Interviewer: The target is a DUF86 domain-containing protein from Micrococcales, possibly just one domain of it, and the binder is a nanobody.

Target sequence: MRLESAKLLWDASEAAKAVRTFTEDVTRDQFFADLLLRSAVERQLEVLGEALVRLRRDDLETAGRIPDLRKIIGMRNVIAHEYGDIDYETVWVVVTKYIGPLIADLDRLLAEADSPTDPIKLGSP

Starting nanobody: QVQLVESGGGSVQPGGSLRLSCVVSGYTDIVDAAGWFRQVPGKGLEWVSGIVLVYDITYYADSVKGRFTISQDNAKNTVYLQMNSLKPEDTAMYYCAAGPSDTGSPDEYNYWGKGTQVTVSS

Folding the sequences together gives this model.
């Protein structure tokens, strides 16, 4: 794994973990009623999606090891869209269904990068 | 390579309907969003409609809301634009666009078709 890819995975992991922390013990009704919480989650999902778009562009092999990558990148498009209201029902599905498995996948890939038998490949010397 | 081929354009009377198709082929793993733009000669591109493919979430310009419907068929890698209640001002060259981003801005789309002409006249 390239150093640049590991940094993008780290950025994605930190954003995904922030989403999980923000929504811990939060019900759907609380989420829909709380503008501050939704704004914080939106920001982290955008950061997460941007990191994964860059990972897919720059390291397709590593990105291919994330099963639900397109769901997460698609959420960035929902949040960032210039011409529409955010579909918060879909945001809630991503938070409750896809964030947890994504964190597990990211943590596994980062652990492989730090392994003594499979170290991060550096770019140029 | 991602390639887009539009079809379904033509001439129709005001109030008529047309369905445009955009077949997306090639390296489609990096296509997360698609959209339709239109251009009248001598004017800039106008965004018409967009879709976030994985969620099937659709967006429309105010000028076409309630008349146009964007949709997809994942089995055929095809995006459609159903245009109903067509008006003379809908006359334009219609372009399909695709890429990893759907912000409604043409600069955010990486791949473009060659366009298909829609003419609405008496």
């Amino acid at each position: 794994m390239r150093l640049e890819s590991a940094k993008l995975l780290w950025d994605a992991s930190e954003a995904a973990k922030a989403v999980r922390t923000f929504t811990e013990d939060v019900t759907r009704d609380q989420f829909f009623a709380d503008l501050l919480l939704r704004s914080a989650v939106e920001r982290q999902l955008e950061v997460l999606g941007e990191a994964l778009v860059r990972l897919r562009r720059d390291d397709l092999e590593t990105a291919g090891r994330i099963p639900d990558l397109r769901k997460i990148i698609g959420m960035r498009n929902v949040i960032a869209h210039e011409y529409g209201d955010i579909d918060y029902e879909t945001v809630w599905v991503v938070v409750t269904k896809y964030i947890g498995p994504l964190i597990a996948d990211l943590d596994r890939l980062l652990a492989e990068a730090d392994s003594p038998t499979d170290p991060i490949k550096l770019g140029s010397p | 390579q991602v390639q887009l081929v539009e079809s379904g354009g033509g001439s129709v009377q005001p109030g008529g309907s047309l369905r445009l198709s955009c077949v997306v082929s090639g390296y489609t793993d990096i296509v997360d969003a698609a959209g339709w733009f239109r251009q009248v000669p001598g004017k800039g591109l106008e965004w018409v409609s967009g879709i976030v493919l994985v969620y099937d979430i659709t967006y429309y310009a105010d000028s076409v809301k309630g008349r146009f419907t964007i949709s997809q068929d994942n089995a055929k890698n095809t995006v459609y634009l159903q245009m109903n209640s067509l008006k003379p001002e809908d006359t334009a060259m219609y372009y399909c666009a695709a890429g990893p981003s759907d912000t409604g801005s043409p600069d955010e789309y990486n791949y473009w078709g060659k366009g298909t002409q829609v003419t609405v006249s008496s």

Where do they meet?

Designer: On a mostly helical surface. The target offers positive charges at Arg56, Arg70, Lys71 and Arg76, a largely nonpolar patch around Gly74, Met75 and Val78, and a loop carrying His81 to Tyr83. Numbering runs sequentially along each chain, with no antibody scheme. Every structure and outcome here is computed, and none is confirmed by experiment.

Interviewer: The first trial changes the binder's aspartate 29 to glutamine, valine 52 to glutamine and valine 54 to aspartate. Asp29 makes a backbone hydrogen bond to target Arg56, Val52 rests on target Gly74, Asn77 and Val78, and Val54 on target Arg70 and Lys71. How does the favourability of binding change?

Designer: It is predicted to go down. No reliable pose emerges, but polar replacements may suit the valines' packing sites poorly.

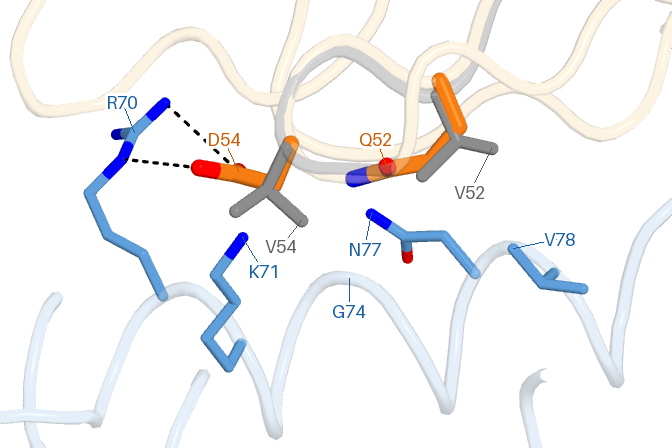
Valine 52 to glutamine and valine 54 to aspartate, with old side chains gray, new ones orange, and target Arg70, Lys71, Asn77 and Val78 blue. Only one of the repeated predictions is pictured each time, with dashes for its possible hydrogen bonds; the text goes by what most predictions agree on, which may be fewer bonds.

Interviewer: Take valine 52 to isoleucine with tyrosine 55 to phenylalanine, both in CDR2. Tyr55 covers the nonpolar patch alongside Val52 and hydrogen-bonds to the backbone of target Lys71. Gain, loss or neutral?

Designer: A predicted loss. Ile52 keeps valine's partners, and Phe55 still covers the patch, adding target Val94. The bond to Lys71 disappears with the hydroxyl, which may be the cost.

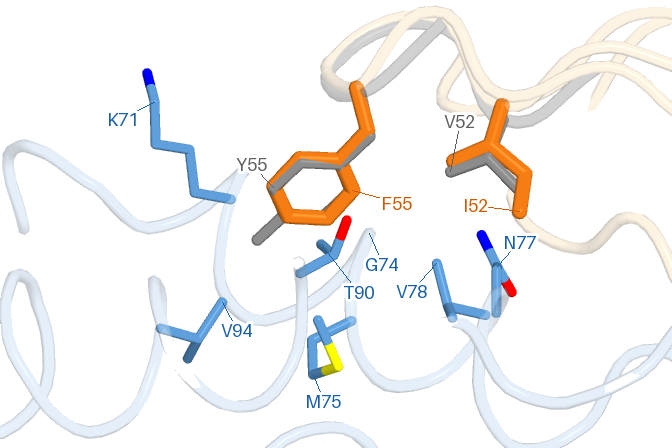
Tyrosine 55 to phenylalanine and valine 52 to isoleucine, near target Lys71, Met75 and Val78.

Interviewer: What do you expect from isoleucine 30 to glutamine, tyrosine 59 to histidine and threonine 103 to tyrosine? On the target, Ile30 touches Arg56, Tyr59 touches His81 and Gly84, and Thr103 pairs backbones with Glu82.

Designer: Binding is predicted to stay about the same. Gln30 bonds to target Arg56's backbone and Tyr103 to target Arg76, but the Gly84 and Glu82 contacts go. These changes may cancel, and the edits are dropped.

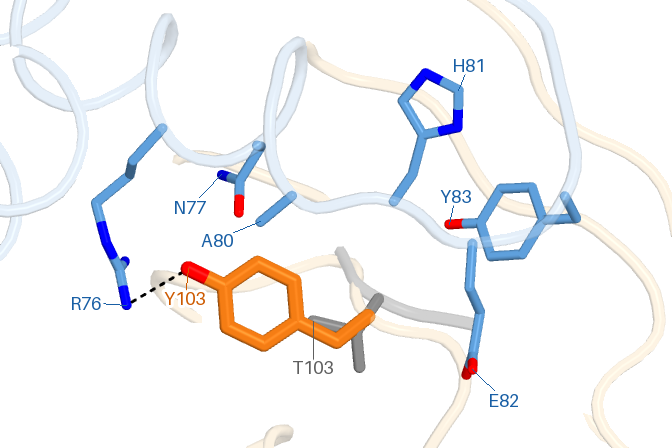
Threonine 103 to tyrosine, near target Arg76, Ala80 and Glu82.

Interviewer: How does isoleucine 30 to leucine with tyrosine 55 to phenylalanine rank? The originals contact target Arg56 and the patch beside Lys71, respectively.

Designer: In predicted binding, below the reference, meaning the best design so far, which is still the start. The pose is too uncertain for contacts to explain why.

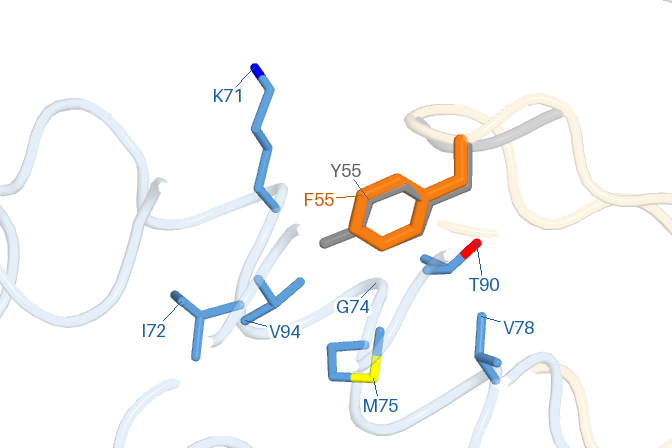
Tyrosine 55 to phenylalanine, near target Lys71, Met75 and Val78.

Interviewer: Next come tyrosine 27 to asparagine, tyrosine 59 to leucine and proline 100 to asparagine. Tyr27 leans on target Leu60, Tyr59 on target His81 and Gly84, and Pro100 has a backbone bond to target Asn77. What happens to favourability?

Designer: The computed favourability falls. Asn100 adds packing against target Val53, but Asn27 finds no lasting partner, Leu59 keeps only His81, and binder Asp32 loses its salt bridge to target Arg70. Removing two aromatic rings may outweigh the addition.

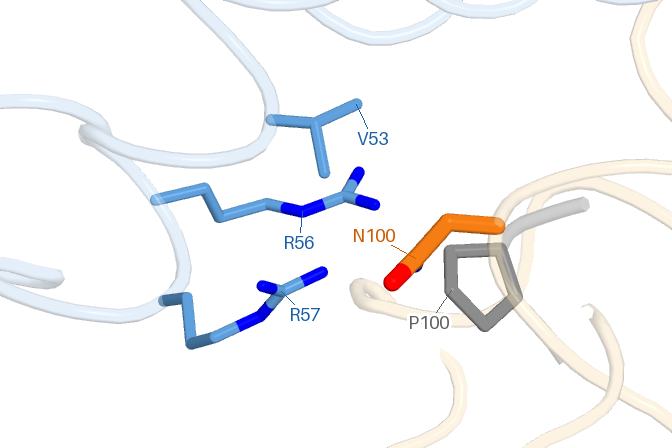
Proline 100 to asparagine, near target Val53, Arg56 and Arg57.

Interviewer: Consider aspartate 32 to phenylalanine, valine 54 to leucine and aspartate 102 to leucine. Asp32 forms salt bridges with target Arg56 and Arg70, Val54 touches target Arg70 and Lys71, and Asp102 bonds to target His81. How would you label it?

Designer: A large predicted loss, without a dependable pose. Removing a negative charge between two arginines is a plausible cause, though not an isolated one.

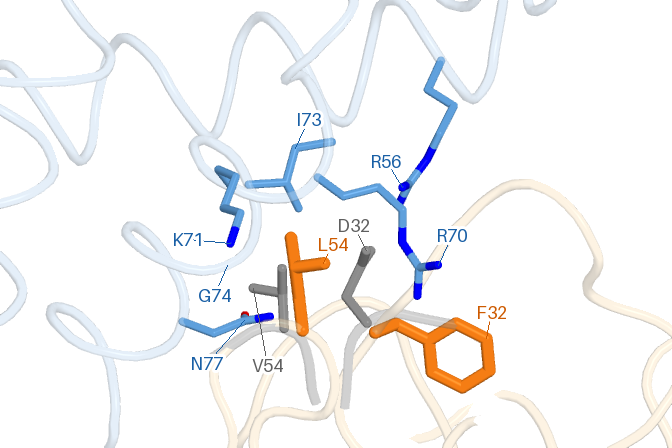
Aspartate 32 to phenylalanine and valine 54 to leucine, overlaid on the earlier pose near target Arg56, Arg70 and Lys71.

Interviewer: What is expected of tyrosine 55 to phenylalanine with serine 105 to asparagine? Tyr55 bonds to target Lys71, while Ser105 only grazes target Glu82.

Designer: Probably diminished binding, by the prediction. Phe55 loses that bond and its contact with target Val78, and Asn105 holds nothing steadily. Since Ser105 has so little contact to give up, the ring edit is the likelier cause.

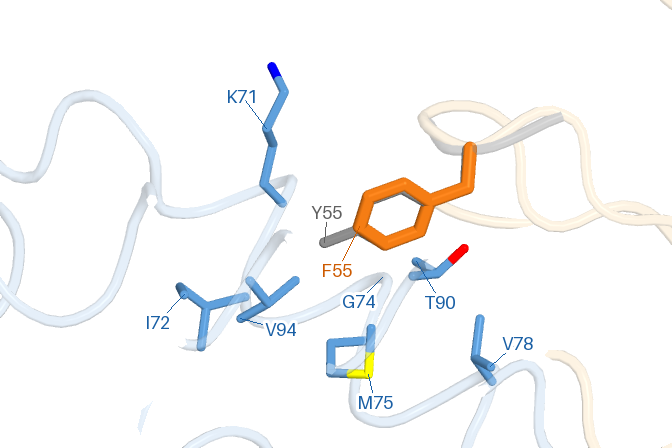
Tyrosine 55 to phenylalanine, near target Lys71, Val78 and Thr90.

Interviewer: Where does tyrosine 27 to histidine with aspartate 32 to tyrosine rank? Both sit in CDR1, with Tyr27 against target Leu60 and Asp32 bridging target Arg56 and Arg70.

Designer: Far below the reference in predicted binding. The binder cannot be placed reliably, but a bulky neutral ring at position 32 presumably cannot replace the salt bridges.

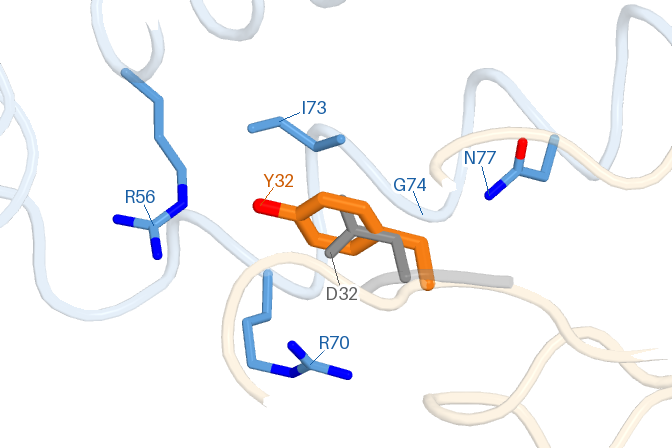
Aspartate 32 to tyrosine, near target Arg56, Arg70 and Ile73.

Interviewer: Now isoleucine 30 to leucine with aspartate 102 to leucine. Ile30 lies against target Arg56, and Asp102, in CDR3, bonds to target His81. How does favourability respond?

Designer: It is predicted to rise sharply, and this becomes the reference. Leu30 only brushes Arg56, while Leu102 settles against target Asn77 with a backbone bond. Binder Ser101 gains a bond to target Arg76, and Gly104 one to target Tyr83, though Thr103 releases target Glu82. CDR3 may be seated better, but neither edit earns sole credit.

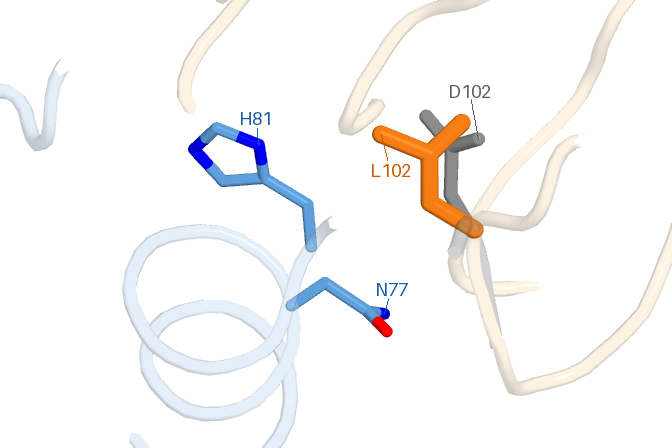
Aspartate 102 to leucine, near target Asn77 and His81.

Interviewer: From there, valine 52 to isoleucine and serine 101 to glycine. Val52 touches target Gly74 and Asn77, and Ser101 bonds to target Arg76. Gain, loss or neutral?

Designer: A modelled loss. Ile52 adds target Val78, but glycine has no side chain to bond with Arg76 and may loosen the loop.

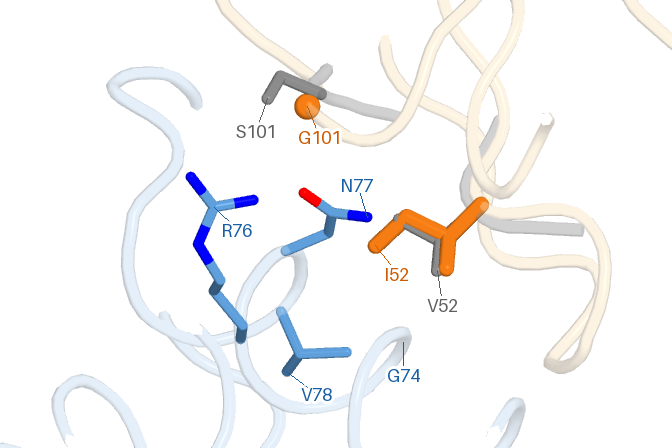
Valine 52 to isoleucine and serine 101 to glycine, near target Arg76, Asn77 and Val78.

Interviewer: What about valine 52 to isoleucine, tyrosine 55 to phenylalanine and tyrosine 109 to glutamate? The first two sit on the nonpolar patch, while Tyr109 has no stable contact.

Designer: Reduced binding is expected. Ile52 reaches target Val78 and Glu109 stays unengaged. Phe55 lacks the bond to target Lys71, and binder Gly104 loses its bond to target Tyr83. Both losses may contribute.

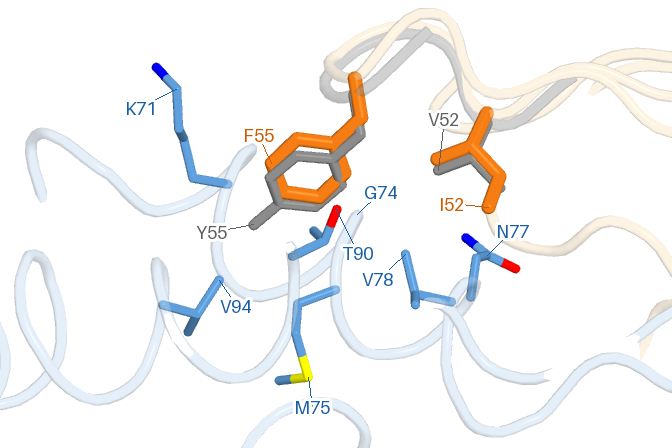
Tyrosine 55 to phenylalanine and valine 52 to isoleucine, near target Lys71, Asn77 and Val78.

Interviewer: How do just tyrosine 55 to phenylalanine and tyrosine 109 to glutamate rank, starting from those same contacts?

Designer: Below the reference in predicted binding, so the decline does not require Ile52. Bonds to target Lys71, Arg76 and Tyr83 go, and a new salt bridge from binder Glu108 to Arg76 may be offset by repulsion from target Glu50.

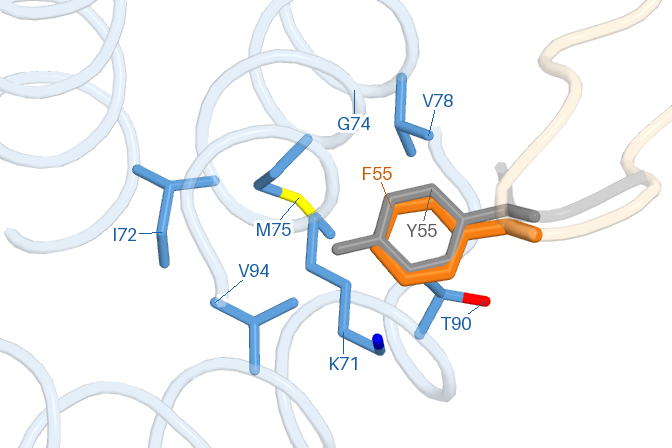
Tyrosine 55 to phenylalanine, near target Lys71, Met75 and Val94.

Interviewer: Take aspartate 32 to arginine, valine 52 to leucine and serine 101 to aspartate. Asp32 faces target Arg56 and Arg70, Val52 touches target Gly74 and Asn77, and Ser101 bonds to target Arg76. What happens to favourability?

Designer: It drops steeply in the prediction, with no trustworthy pose. Arginine facing arginines suggests repulsion, and like the earlier replacements of Asp32, this one removes its negative charge, though each has accompanying edits.

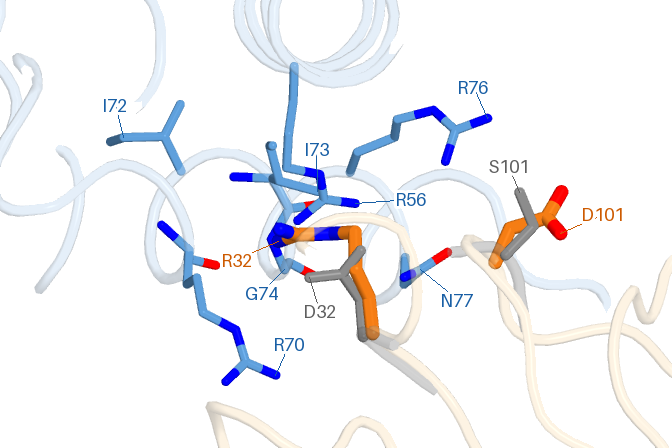
Aspartate 32 to arginine and serine 101 to aspartate, overlaid on the earlier pose near target Arg56, Arg70 and Arg76.

Interviewer: How would you label leucine 30 to phenylalanine, tyrosine 55 to arginine and isoleucine 57 to tyrosine? Leu30 skims target Arg56, Tyr55 covers the patch, and Ile57 touches target Asp87 and Thr90.

Designer: A large computed loss. The pose is unresolved, but a positive charge may be unwelcome on a nonpolar patch beside target Lys71, and the new rings may crowd their neighbours.

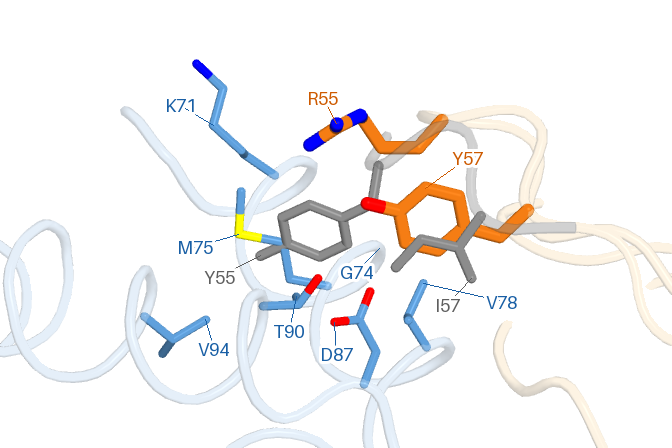
Tyrosine 55 to arginine and isoleucine 57 to tyrosine, near target Lys71, Met75, Asp87 and Thr90.

Interviewer: What should we expect from leucine 30 to asparagine, valine 52 to isoleucine and proline 100 to asparagine? On the target, Leu30 hardly meets Arg56, Val52 touches Gly74 and Asn77, and Pro100 has a backbone bond to Asn77.

Designer: Improved binding is predicted, making this the reference. Asn30 hydrogen-bonds to Arg56, and Ile52 rests on target Asn77 and Val78. Asn100 adds packing against target Val53 and a backbone bond to target Arg76. The combination may matter, since Ile52 and Asn100 also appear in losing variants.

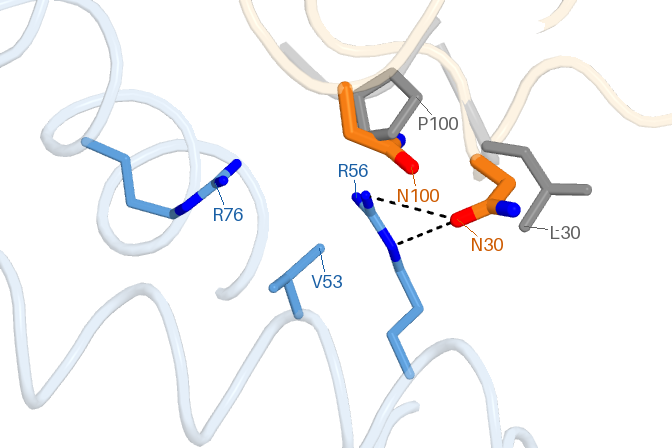
Proline 100 to asparagine and leucine 30 to asparagine, near target Val53, Arg56 and Arg76.

Interviewer: Where does asparagine 100 to proline with serine 101 to glycine rank? Both originals bond to target Arg76, and Asn100 also contacts target Val53 and Asn77.

Designer: Below the reference in modelled binding. Pro100 keeps only the Asn77 bond, and Gly101 makes scant contact. Releasing Arg76 and Val53 may explain it.

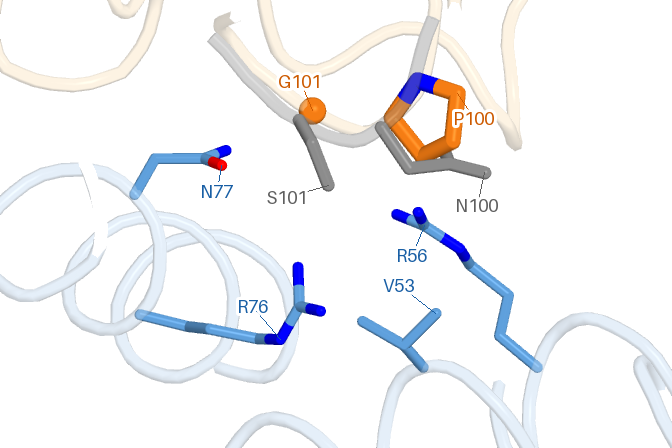
Asparagine 100 to proline and serine 101 to glycine, near target Val53, Arg76 and Asn77.

Interviewer: Consider tyrosine 55 to phenylalanine, asparagine 100 to proline and tyrosine 109 to glutamate. Tyr55 bonds to target Lys71, Asn100 contacts target Val53, Arg76 and Asn77, and Tyr109 has no lasting partner. How is favourability affected?

Designer: It is predicted to decrease. Pro100 keeps both backbone bonds here, but the Lys71 bond, the packing on target Val53 and binder Ser101's bond to target Arg76 vanish. Any of these could contribute.

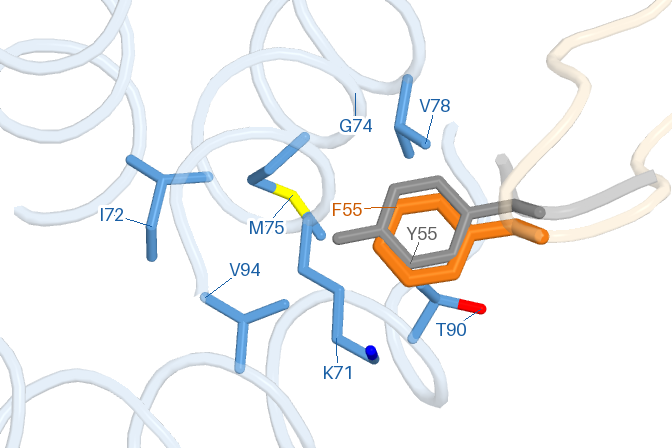
Tyrosine 55 to phenylalanine, near target Lys71, Gly74 and Thr90.

Interviewer: And tyrosine 55 to phenylalanine, asparagine 100 to proline and serine 101 to glycine, where the originals bond to target Lys71, Arg76 and Asn77? Gain, loss or neutral?

Designer: A large predicted loss, with the Lys71 and Arg76 bonds gone. The two CDR3 edits alone cost less, so the extra drop points to Phe55. Its ring keeps the same partners, suggesting the hydroxyl matters.

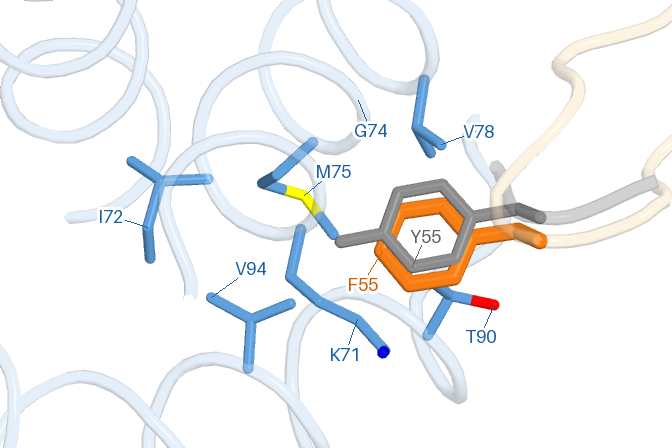
Tyrosine 55 to phenylalanine, near target Lys71, Met75 and Val78.

Interviewer: Which design is best overall?

Designer: The one carrying isoleucine 30 to asparagine, valine 52 to isoleucine, proline 100 to asparagine and aspartate 102 to leucine. Its predicted binding is far better than the start's, with moderate confidence in the interface.

Its sequence: QVQLVESGGGSVQPGGSLRLSCVVSGYTDNVDAAGWFRQVPGKGLEWVSGIILVYDITYYADSVKGRFTISQDNAKNTVYLQMNSLKPEDTAMYYCAAGNSLTGSPDEYNYWGKGTQVTVSS

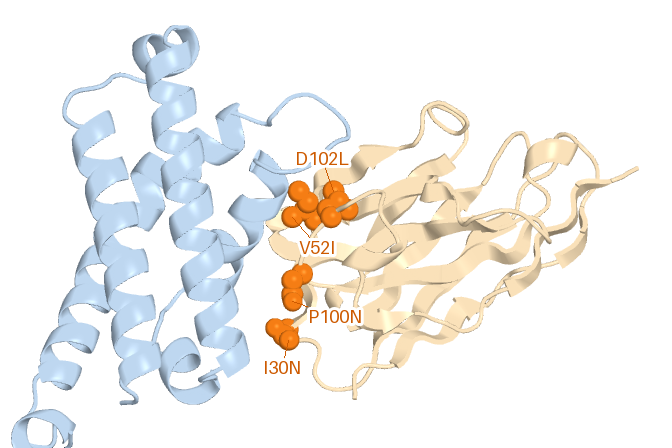
The final complex, with the target pale blue, the binder pale orange and side chains that differ from the start as orange spheres.

Interviewer: So what does this target want from a binder?

Designer: The predictions favour a negative charge at binder position 32, facing target Arg56, with a small hydrogen-bonding side chain such as Asn30 nearby. In CDR2 they favour Tyr55, whose ring covers the nonpolar patch while its hydroxyl reaches target Lys71's backbone, flanked by branched nonpolar residues at 52, 54 and 57. In CDR3 they favour Asn100, Ser101 and Leu102 together, holding target Arg76 and Asn77.

They disfavour aromatic or positive residues at binder position 32, phenylalanine or arginine at 55, and glycine at 101. Because the edits come in groups, most of these preferences remain inferences.